The target is a MliC family protein from Paracoccaceae.

Target sequence: MKRVAALMASGALASGAWAQEPATVPLDYQCENGARFALALDRQDDLIYGAILGRPVLLEHVISGSGARYAERDAADRGGRYELWMKGDEAMLNWTTGEDSLTLLSGCRIVE

Starting nanobody, numbered sequentially rather than by an antibody scheme: EVQLQASGGGLVQAGGSLRLSCAASGSIFGNYALAWYRQSPGKERELVAKSLGSLTLYADSVKGRFTISNDAAKNTVDLQMNSLKPEDTAVYYCNAIALSGGVPLGGTDNVWGQGTQVTVSS

The two are predicted to dock like this:
């Protein structure tokens, strides 16, 4: 499965509209308790961002043993930070302070 | 539909400063995630700075030296570059990704400007 170099060699980055895979992928979640939130994965920069309860969030990829984990970088002014833990089509939204985590939303699944 | 035009590149000595500006053809604030990228010869394009509302993210190599800012009156996203080093030599590109309700729309709403060359002499 190697469709790599030929697509990047076209120089298409300088010219108008692009016929490539989208830069962002929607992540519209609905959780066990009925709560919903919408974010997007930015595949260019490997970031997740959008808004949670009207608050803008920007999450960076964090190395993890299984699944994918994205966390806010600088949270000192808020006493903690959002982290999104993803595995398959499920996710969990946590609030993390130092080494402690509080699960805010669980059983979150992509809504199609 | 927005179009982007980057400007402000040039030749500067190490330790100097330069300000890049990316003009947009339509309103970009509140509705776009905005970024500056750069590409050096023989290397892949890399993120330099990203802005989402009041949130900013910087590459570690430029943190503390570069500042991304928005000017709503001029409808530009600017990159102030201080303490420039030869390794900052690159073509710099601005980028906008469309948002709705604070969330990227996906699809082809990713807009790139033409590059502007920055050359830092030692």
């Amino acid at each position: 499965m190697k469709r790599v170099a030929a697509l990047m060699a076209s120089g298409a980055l300088a010219s108008g509209a692009w016929a490539q895979e989208p830069a962002t992928v929607p992540l519209d979640y609905q959780c066990e308790n009925g709560a919903r939130f919408a974010l997007a994965l930015d595949r260019q920069d490997d970031l997740i961002y959008g808004a949670i309860l009207g608050r803008p969030v920007l999450l960076e990829h964090v190395i993890s043993g299984s699944g994918a984990r994205y966390a806010e970088r600088d949270a000192a002014d808020r006493g903690g930070r959002y982290e999104l833990w993803m595995k398959g089509d499920e996710a969990m939204l946590n609030w993390t302070t130092g080494e402690d985590s509080l699960t805010l939303l669980s059983g979150c699944r992509i809504v199609e | 539909e927005v179009q982007l035009q980057a400007s402000g590149g040039g030749l500067v000595q190490a330790g100097g400063s330069l300000r890049l500006s990316c003009a947009a053809s339509g309103s970009i604030f509140g509705n776009y995630a905005l970024a500056w990228y750069r590409q050096s010869p023989g290397k892949e394009r890399e993120l330099v700075a990203k802005s989402l509302g009041s949130l900013t993210l910087y590459a570690d190599s430029v943190k503390g030296r570069f500042t991304i800012s928005n000017d709503a009156a001029k409808n530009t996203v600017d990159l102030q570059m201080n303490s420039l080093k030869p390794e900052d030599t690159a073509v710099y590109y601005c980028n906008a990704i469309a948002l709705s309700g604070g969330v990227p729309l996906g699809g082809t709403d990713n807009v790139w400007g033409q590059g502007t060359q920055v050359t830092v002499s030692s």

All structures and outcomes here are computed predictions, not laboratory measurements.

## Mutant 1

The starting nanobody, our first reference, receives isoleucine in place of Lys50 and histidine in place of Gly102. Lys50, in CDR2, forms salt bridges with the target's Asp42 and Asp45 and rests against its Leu47 and Tyr49; Gly102, in CDR3, only grazes the target. Predicted affinity falls sharply. No reliable pose emerges, plausibly because isoleucine cannot pair with the aspartates.

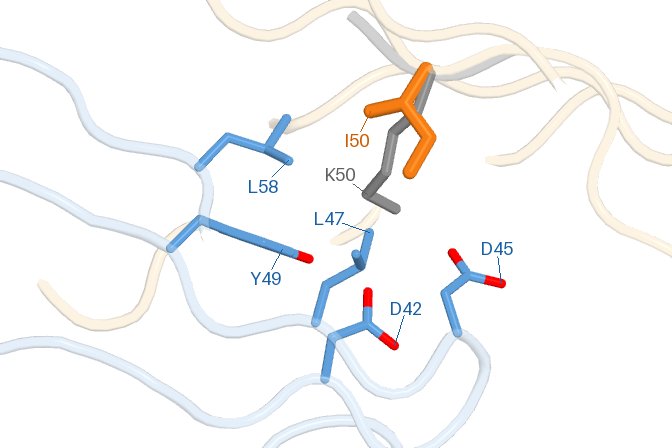
Isoleucine (orange) in place of Lys50 (gray), overlaid on the reference pose by target Asp42, Asp45 and Tyr49 (blue). The close-ups each come from a single predicted structure, whose polar contacts are dashed; only those that persist from model to model count as bonds in the text.

## Mutant 2

CDR3 takes phenylalanine in place of Ile97, which touches target Thr24, and lysine in place of Asn110, which meets target Ala23 and hydrogen-bonds to its Gln44. The pair comes out far behind in the prediction. The binding mode is uncertain, and neither substitution can be singled out.

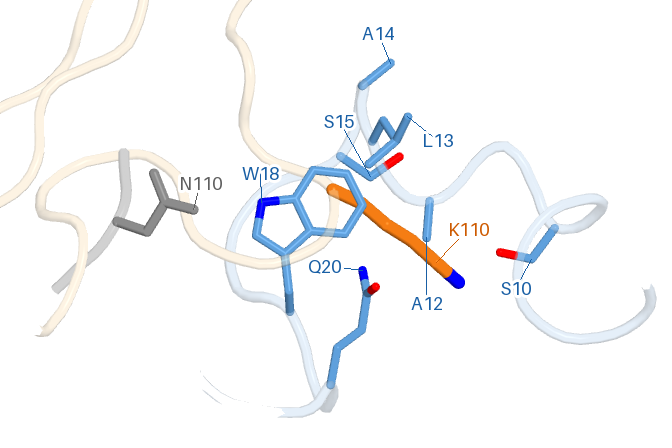
Lysine in place of Asn110, overlaid on the reference pose near target Trp18 and Gln20.

## Mutant 3

This mutant has valine in place of Ala33, a CDR1 residue against target Tyr49, and phenylalanine in place of Leu105, which lacks a steady contact. The combination is predicted to be neutral and is not kept. Valine meets the same tyrosine, and Phe105 finds no partner.

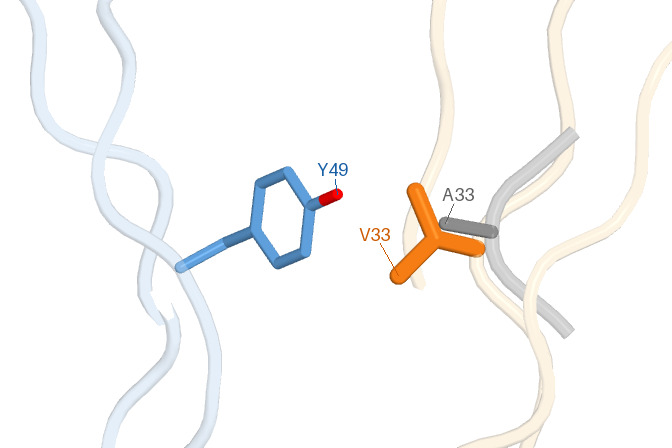
Valine in place of Ala33, beside target Tyr49.

## Mutant 4

Valine in place of Ala33, by target Tyr49, now accompanies tyrosine in place of Leu57, which lies against the target's Leu47, Leu58, Glu60 and Arg73. The mutant is predicted to bind more tightly and becomes the reference. Tyr57 keeps those neighbors and adds hydrogen bonds to Glu60 and Arg73, although the binder's Asn110 loses its own. Since Val33 made no apparent difference before, tyrosine probably helps, offering both a ring and a hydroxyl to a partly charged patch.

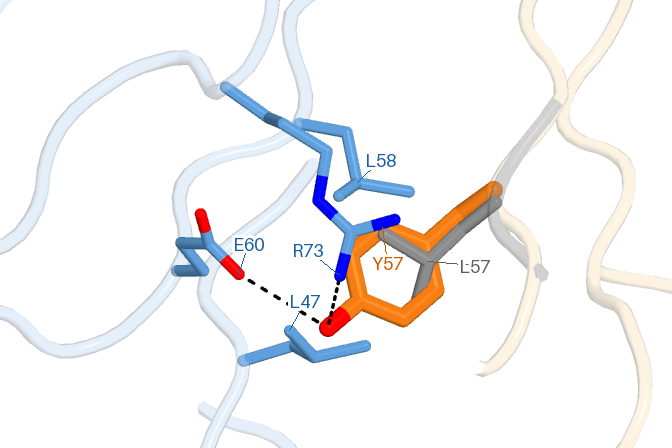
Tyrosine in place of Leu57, among target Leu47, Leu58, Glu60 and Arg73.

## Mutant 5

Next come glutamate in place of Leu52, which brushes the target's Tyr49, Gly50 and Val57, and isoleucine in place of Thr108, which has no regular partner. Together they are predicted to diminish binding greatly. The complex is poorly defined; burying a charge on this nonpolar surface may be costly.

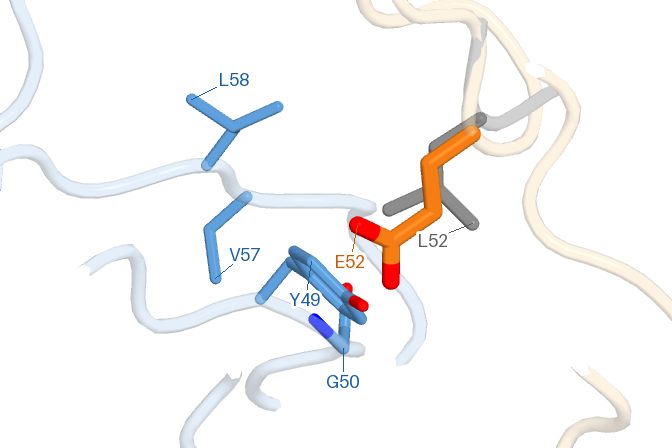
Glutamate in place of Leu52, overlaid on the reference pose near target Tyr49 and Val57.

## Mutant 6

Lysine in place of Tyr57, the hydrogen-bond partner of target Glu60 and Arg73, is paired with asparagine in place of Gly106, which makes no lasting contact. Predicted affinity holds roughly level, so the reference stays. The pose shifts and Lys57 forms a salt bridge with Glu60, perhaps offsetting the loss of tyrosine's packing and of several binder contacts with Arg73.

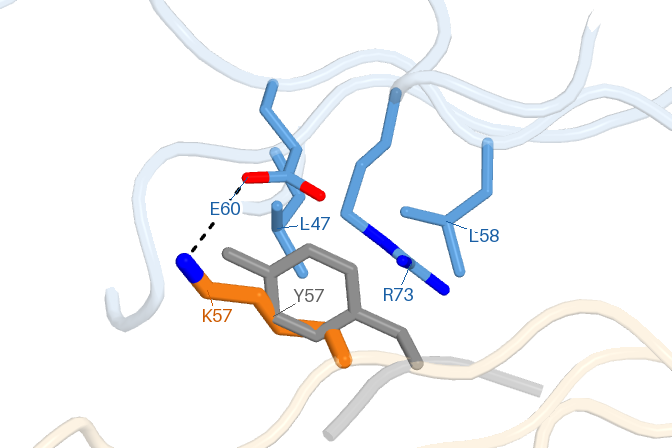
Lysine in place of Tyr57, near target Glu60 and Arg73.

## Mutant 7

Arginine in place of Tyr57, by target Glu60, joins valine in place of Ile97, serine in place of Leu99 and serine in place of Gly106. Ile97 touches target Ala23, Leu99 touches target Tyr49, and Gly106 is free. The set is predicted to be strongly deleterious. No dependable pose explains why, but lysine was tolerated at 57, so positive charge alone seems an unlikely cause.

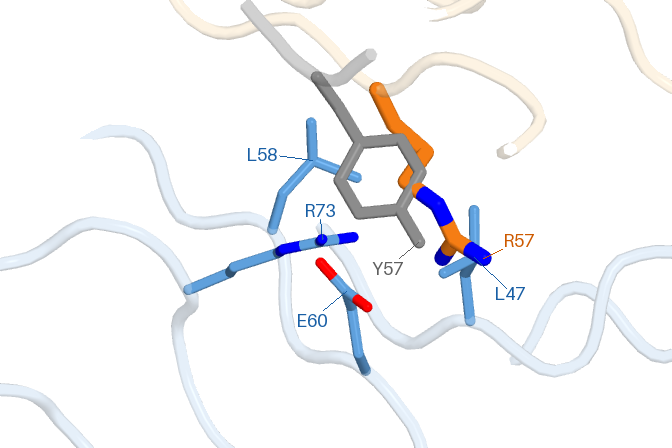
Arginine in place of Tyr57, with target Leu58, Glu60 and Arg73.

## Mutant 8

CDR2 receives histidine in place of Lys50, the partner of both target aspartates, and isoleucine in place of Leu55, which covers target Pro56 and Val57. Binding is predicted to be much weaker. The pose is unresolved; histidine, shorter and mostly uncharged, probably cannot sustain lysine's salt bridges.

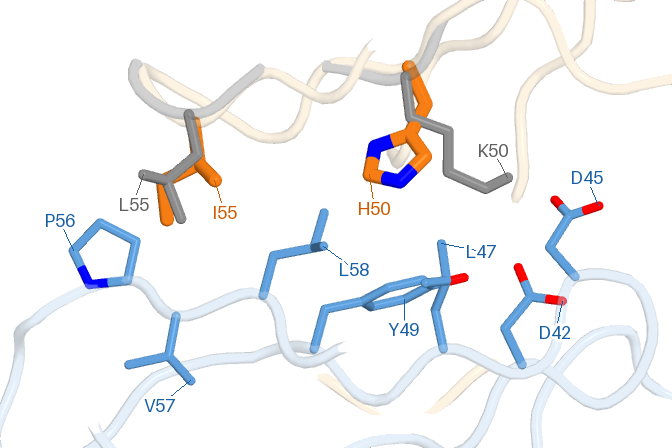
Histidine in place of Lys50 and isoleucine in place of Leu55, overlaid on the reference pose near target Asp42, Asp45 and Pro56.

## Mutant 9

The same CDR2 contacts are altered by tyrosine in place of Lys50 and glutamate in place of Leu55. CDR3 takes leucine in place of the free Gly106 and tyrosine in place of Gly107, which skims target Gln20. Predicted affinity falls steeply. No convincing complex forms, and the missing lysine is one suspect among four.

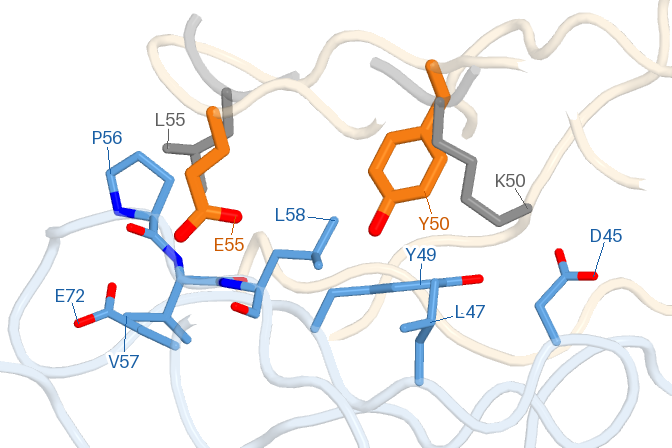
Tyrosine in place of Lys50 and glutamate in place of Leu55, overlaid on the reference pose near target Asp45 and Pro56.

## Mutant 10

Here we have phenylalanine in place of Leu55, over target Pro56 and Val57, and valine in place of Tyr57, beside target Glu60 and Arg73. This pair comes out far behind in the prediction. Its placement is uncertain: valine may be too short to reach tyrosine's partners, or phenylalanine too bulky.

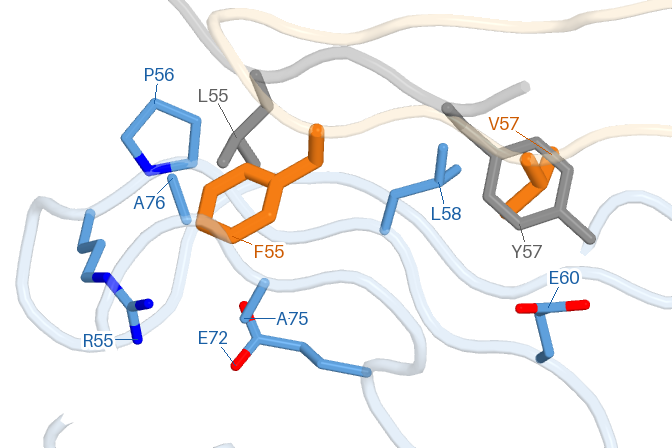
Phenylalanine in place of Leu55 and valine in place of Tyr57, near target Pro56, Leu58 and Glu60.

## Mutant 11

Those two substitutions return with threonine in place of Leu52, lightly touching target Tyr49, and glycine in place of Asn110, against target Ala23. The mutant is predicted to bind far more weakly than the reference. Again there is no trustworthy pose, and the shared pair could account for that.

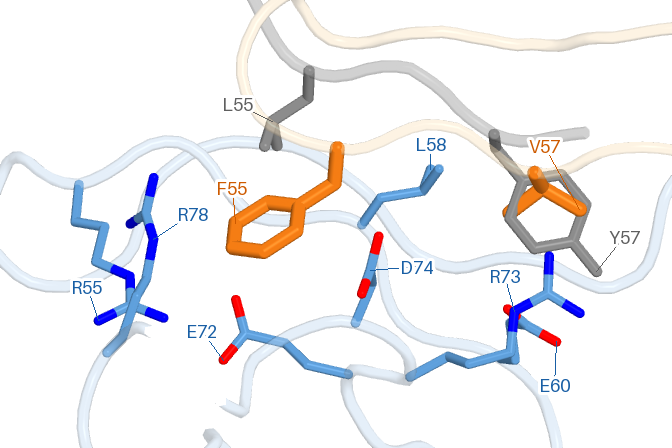
Phenylalanine in place of Leu55 and valine in place of Tyr57, near target Leu58, Glu60 and Arg73.

## Mutant 12

Tyrosine in place of the salt-bridging Lys50 comes with glutamine in place of Tyr58, whose backbone hydrogen-bonds to target Arg73. Also included are valine in place of Ile97, by target Ala23, and isoleucine in place of Gly107, near target Gln20. These are predicted to diminish binding severely. As with every mutant lacking Lys50, no clear pose appears, though that loss is never tested alone.

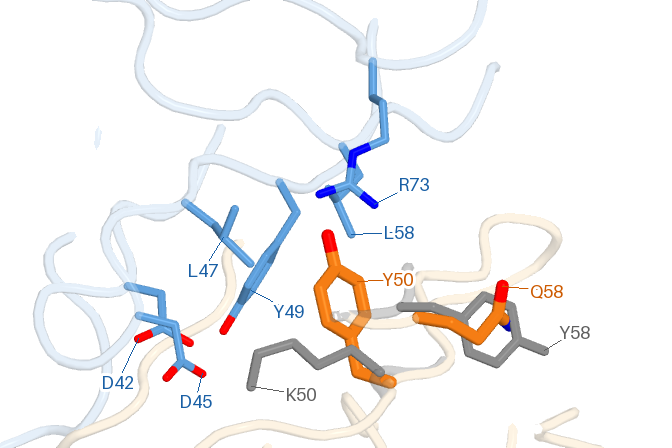
Tyrosine in place of Lys50 and glutamine in place of Tyr58, overlaid on the reference pose near target Asp42, Asp45 and Arg73.

## Mutant 13

CDR2 takes isoleucine in place of Leu52, which grazes target Tyr49, Gly50 and Val57, and alanine in place of Leu55, on target Pro56 and Val57. CDR3 takes glycine in place of the unengaged Thr108 and leucine in place of Asn110, by target Ala23. Predicted affinity rises, and all four enter the reference.

Ile52 now packs against the target's Gly50, Pro56 and Leu58, while the binder's Ala55 and Lys50 also gain Leu58. Tyr57 loses its hydrogen bonds, and the new CDR3 residues make only glancing contact. A snugger nonpolar fit around target Leu58 may explain the gain, but no single substitution can claim it.

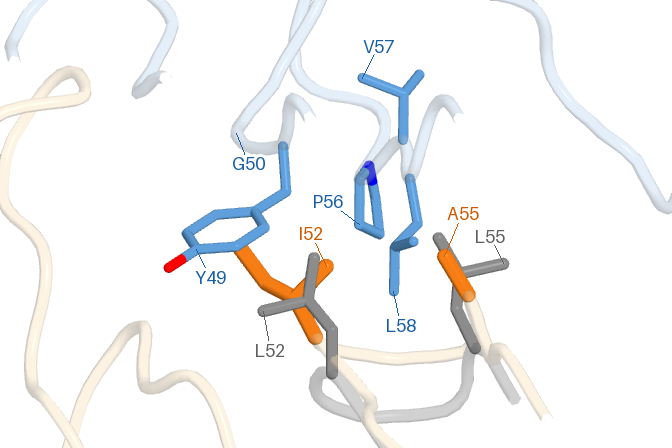
Isoleucine in place of Leu52 and alanine in place of Leu55, by target Gly50, Pro56 and Leu58.

## Mutant 14

This mutant carries arginine in place of Tyr58, currently without a steady partner, and methionine in place of Leu99, against target Tyr49. The result is predicted to be neutral, leaving the reference unchanged. Methionine preserves the packing, and Arg58 adds a salt bridge and backbone hydrogen bond to target Asp74. Such pairings may barely repay the cost of displacing water.

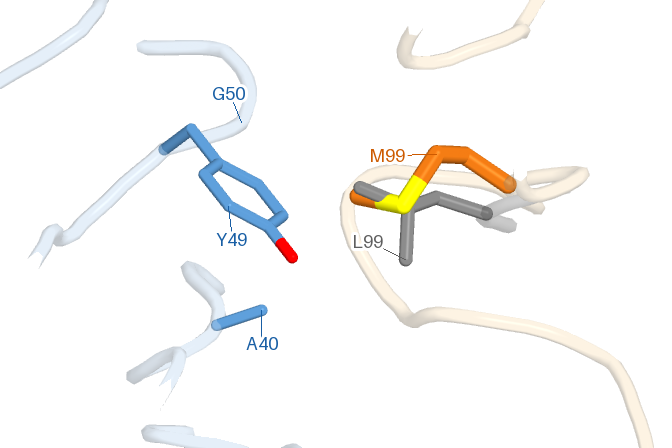
Methionine in place of Leu99, near target Ala40 and Tyr49.

## Mutant 15

Valine in place of Ile52, which meets target Gly50, Pro56 and Leu58, accompanies tryptophan in place of Gly108, which skims target Ala23 and Thr24. Predicted affinity falls a long way. In a shifted pose, Val52 touches target Tyr49 and Leu58, and Trp108 finds no stable contact. Either looser packing or added loop bulk could be responsible.

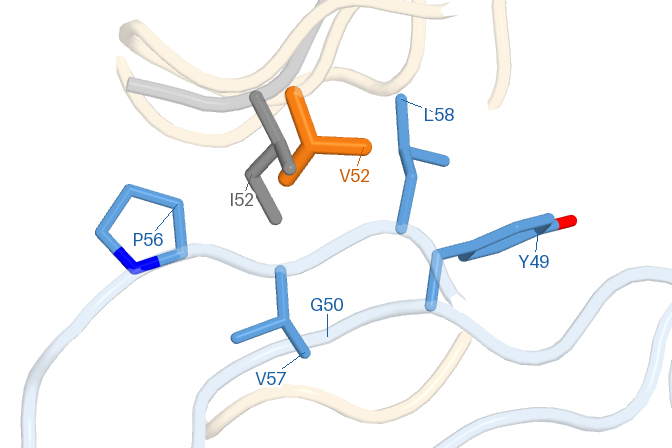
Valine in place of Ile52, near target Tyr49, Pro56 and Leu58.

## Mutant 16

CDR3 receives arginine in place of Gly102, which brushes the target's Pro26 and Ala38 through Ala40, and leucine in place of Gly107, near target Pro22. The mutant is predicted to bind more weakly. The pose moves and neither side chain engages the target, suggesting that glycine's smallness or flexibility suits this loop.

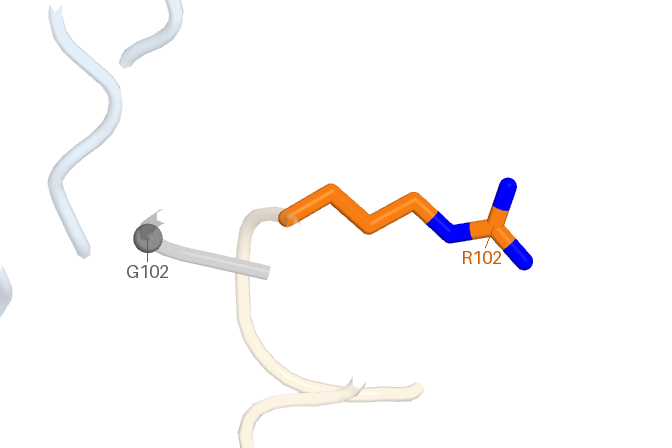
Arginine in place of Gly102, with the earlier binder overlaid on the new pose.

## Mutant 17

Asparagine in place of Gly30, a CDR1 residue without steady contact, accompanies tryptophan in place of Tyr57, now resting on target Leu47 and Glu60. The pair is predicted to boost binding and becomes the reference. Trp57 packs against the target's Leu47 and Arg73 and hydrogen-bonds to its Glu60, though the binder's Ile52 loses target Pro56. Asn30 remains unengaged, so the broad indole ring, with its NH donor, is the likelier contributor.

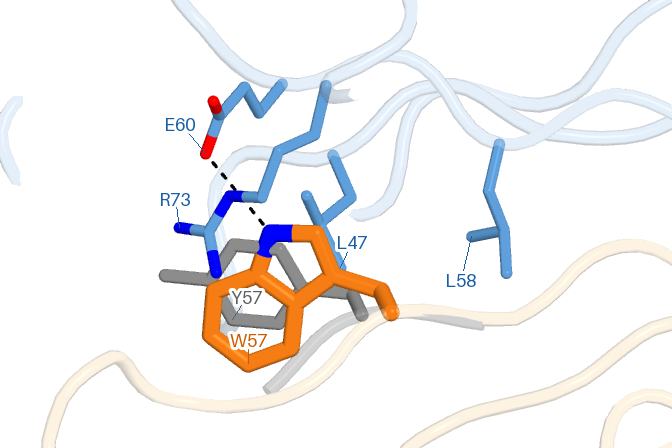
Tryptophan in place of Tyr57, among target Leu47, Glu60 and Arg73.

## Mutant 18

The substitutions are tryptophan in place of Val33, phenylalanine in place of Thr56, tryptophan in place of Val103 and phenylalanine in place of Gly108. Val33 sits against target Tyr49; the others lightly touch the target's Leu58, Pro26 and Thr24, respectively. The set is predicted to be highly deleterious. No reliable pose results, perhaps because four added rings crowd the interface.

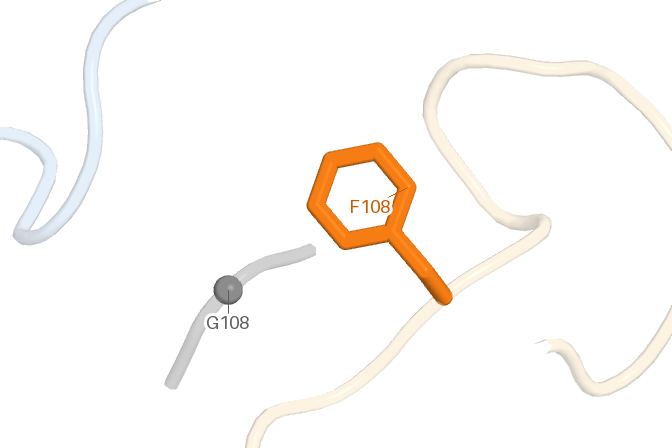
Phenylalanine in place of Gly108, overlaid on the reference pose.

## Mutant 19

Aspartate in place of Ser51, near target Leu58, joins arginine in place of Gly101, glutamine in place of Gly102 and phenylalanine in place of Pro104. Both glycines graze target Ala38, and Pro104 rests on target Thr24. The mutant comes out far behind in the prediction. The pose shifts, no new side chain holds a contact, and the binder's Lys50, Ile52 and Ala55 each lose a partner. Replacing glycines and proline may reshape CDR3.

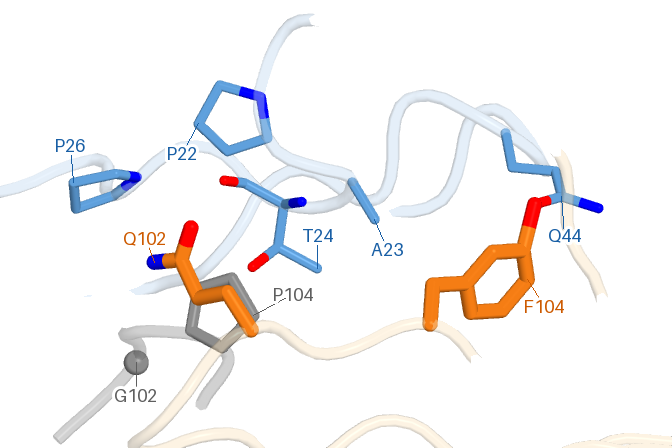
Glutamine in place of Gly102 and phenylalanine in place of Pro104 near target Thr24 and Pro26, with the earlier binder overlaid on the new pose.

## The resulting design

Mutant 17 is the best overall, far ahead of the start in the prediction and with a confidently modelled interface. It carries Asn30, Val33, Ile52, Ala55, Trp57, Gly108 and Leu110.

Its sequence: EVQLQASGGGLVQAGGSLRLSCAASGSIFNNYVLAWYRQSPGKERELVAKSIGSATWYADSVKGRFTISNDAAKNTVDLQMNSLKPEDTAVYYCNAIALSGGVPLGGGDLVWGQGTQVTVSS

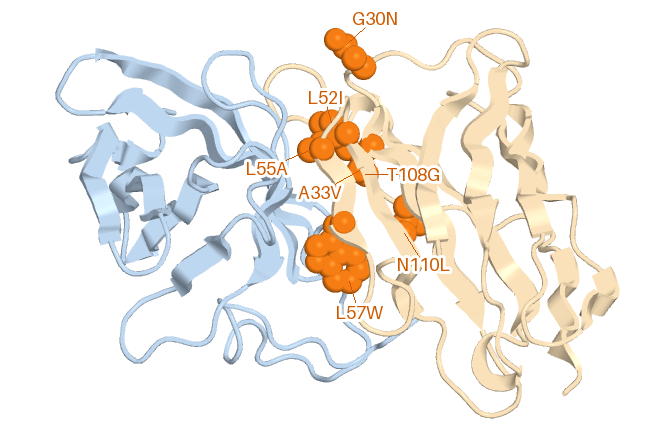
The final complex, with the target pale blue, the binder pale orange and substituted side chains as orange spheres.

The predictions favor an interface centered on CDR2: lysine at 50 for target Asp42 and Asp45, isoleucine at 52 and alanine at 55 against target Leu58, and a hydrogen-bonding aromatic at 57 between target Leu47, Glu60 and Arg73. Around these, the binder's nonpolar Val33 and Leu99 cover target Tyr49, and Pro104 meets target Thr24. Framework residues Tyr37, Asp60 and Lys63 supply polar contacts to the target's Asp45, Arg73 and Asp74, respectively.

Although the evidence comes from combined substitutions, the predictions argue against replacing Lys50, putting polar groups at 52, pairing phenylalanine at 55 with valine at 57, or loading the CDR3 glycines with bulky side chains.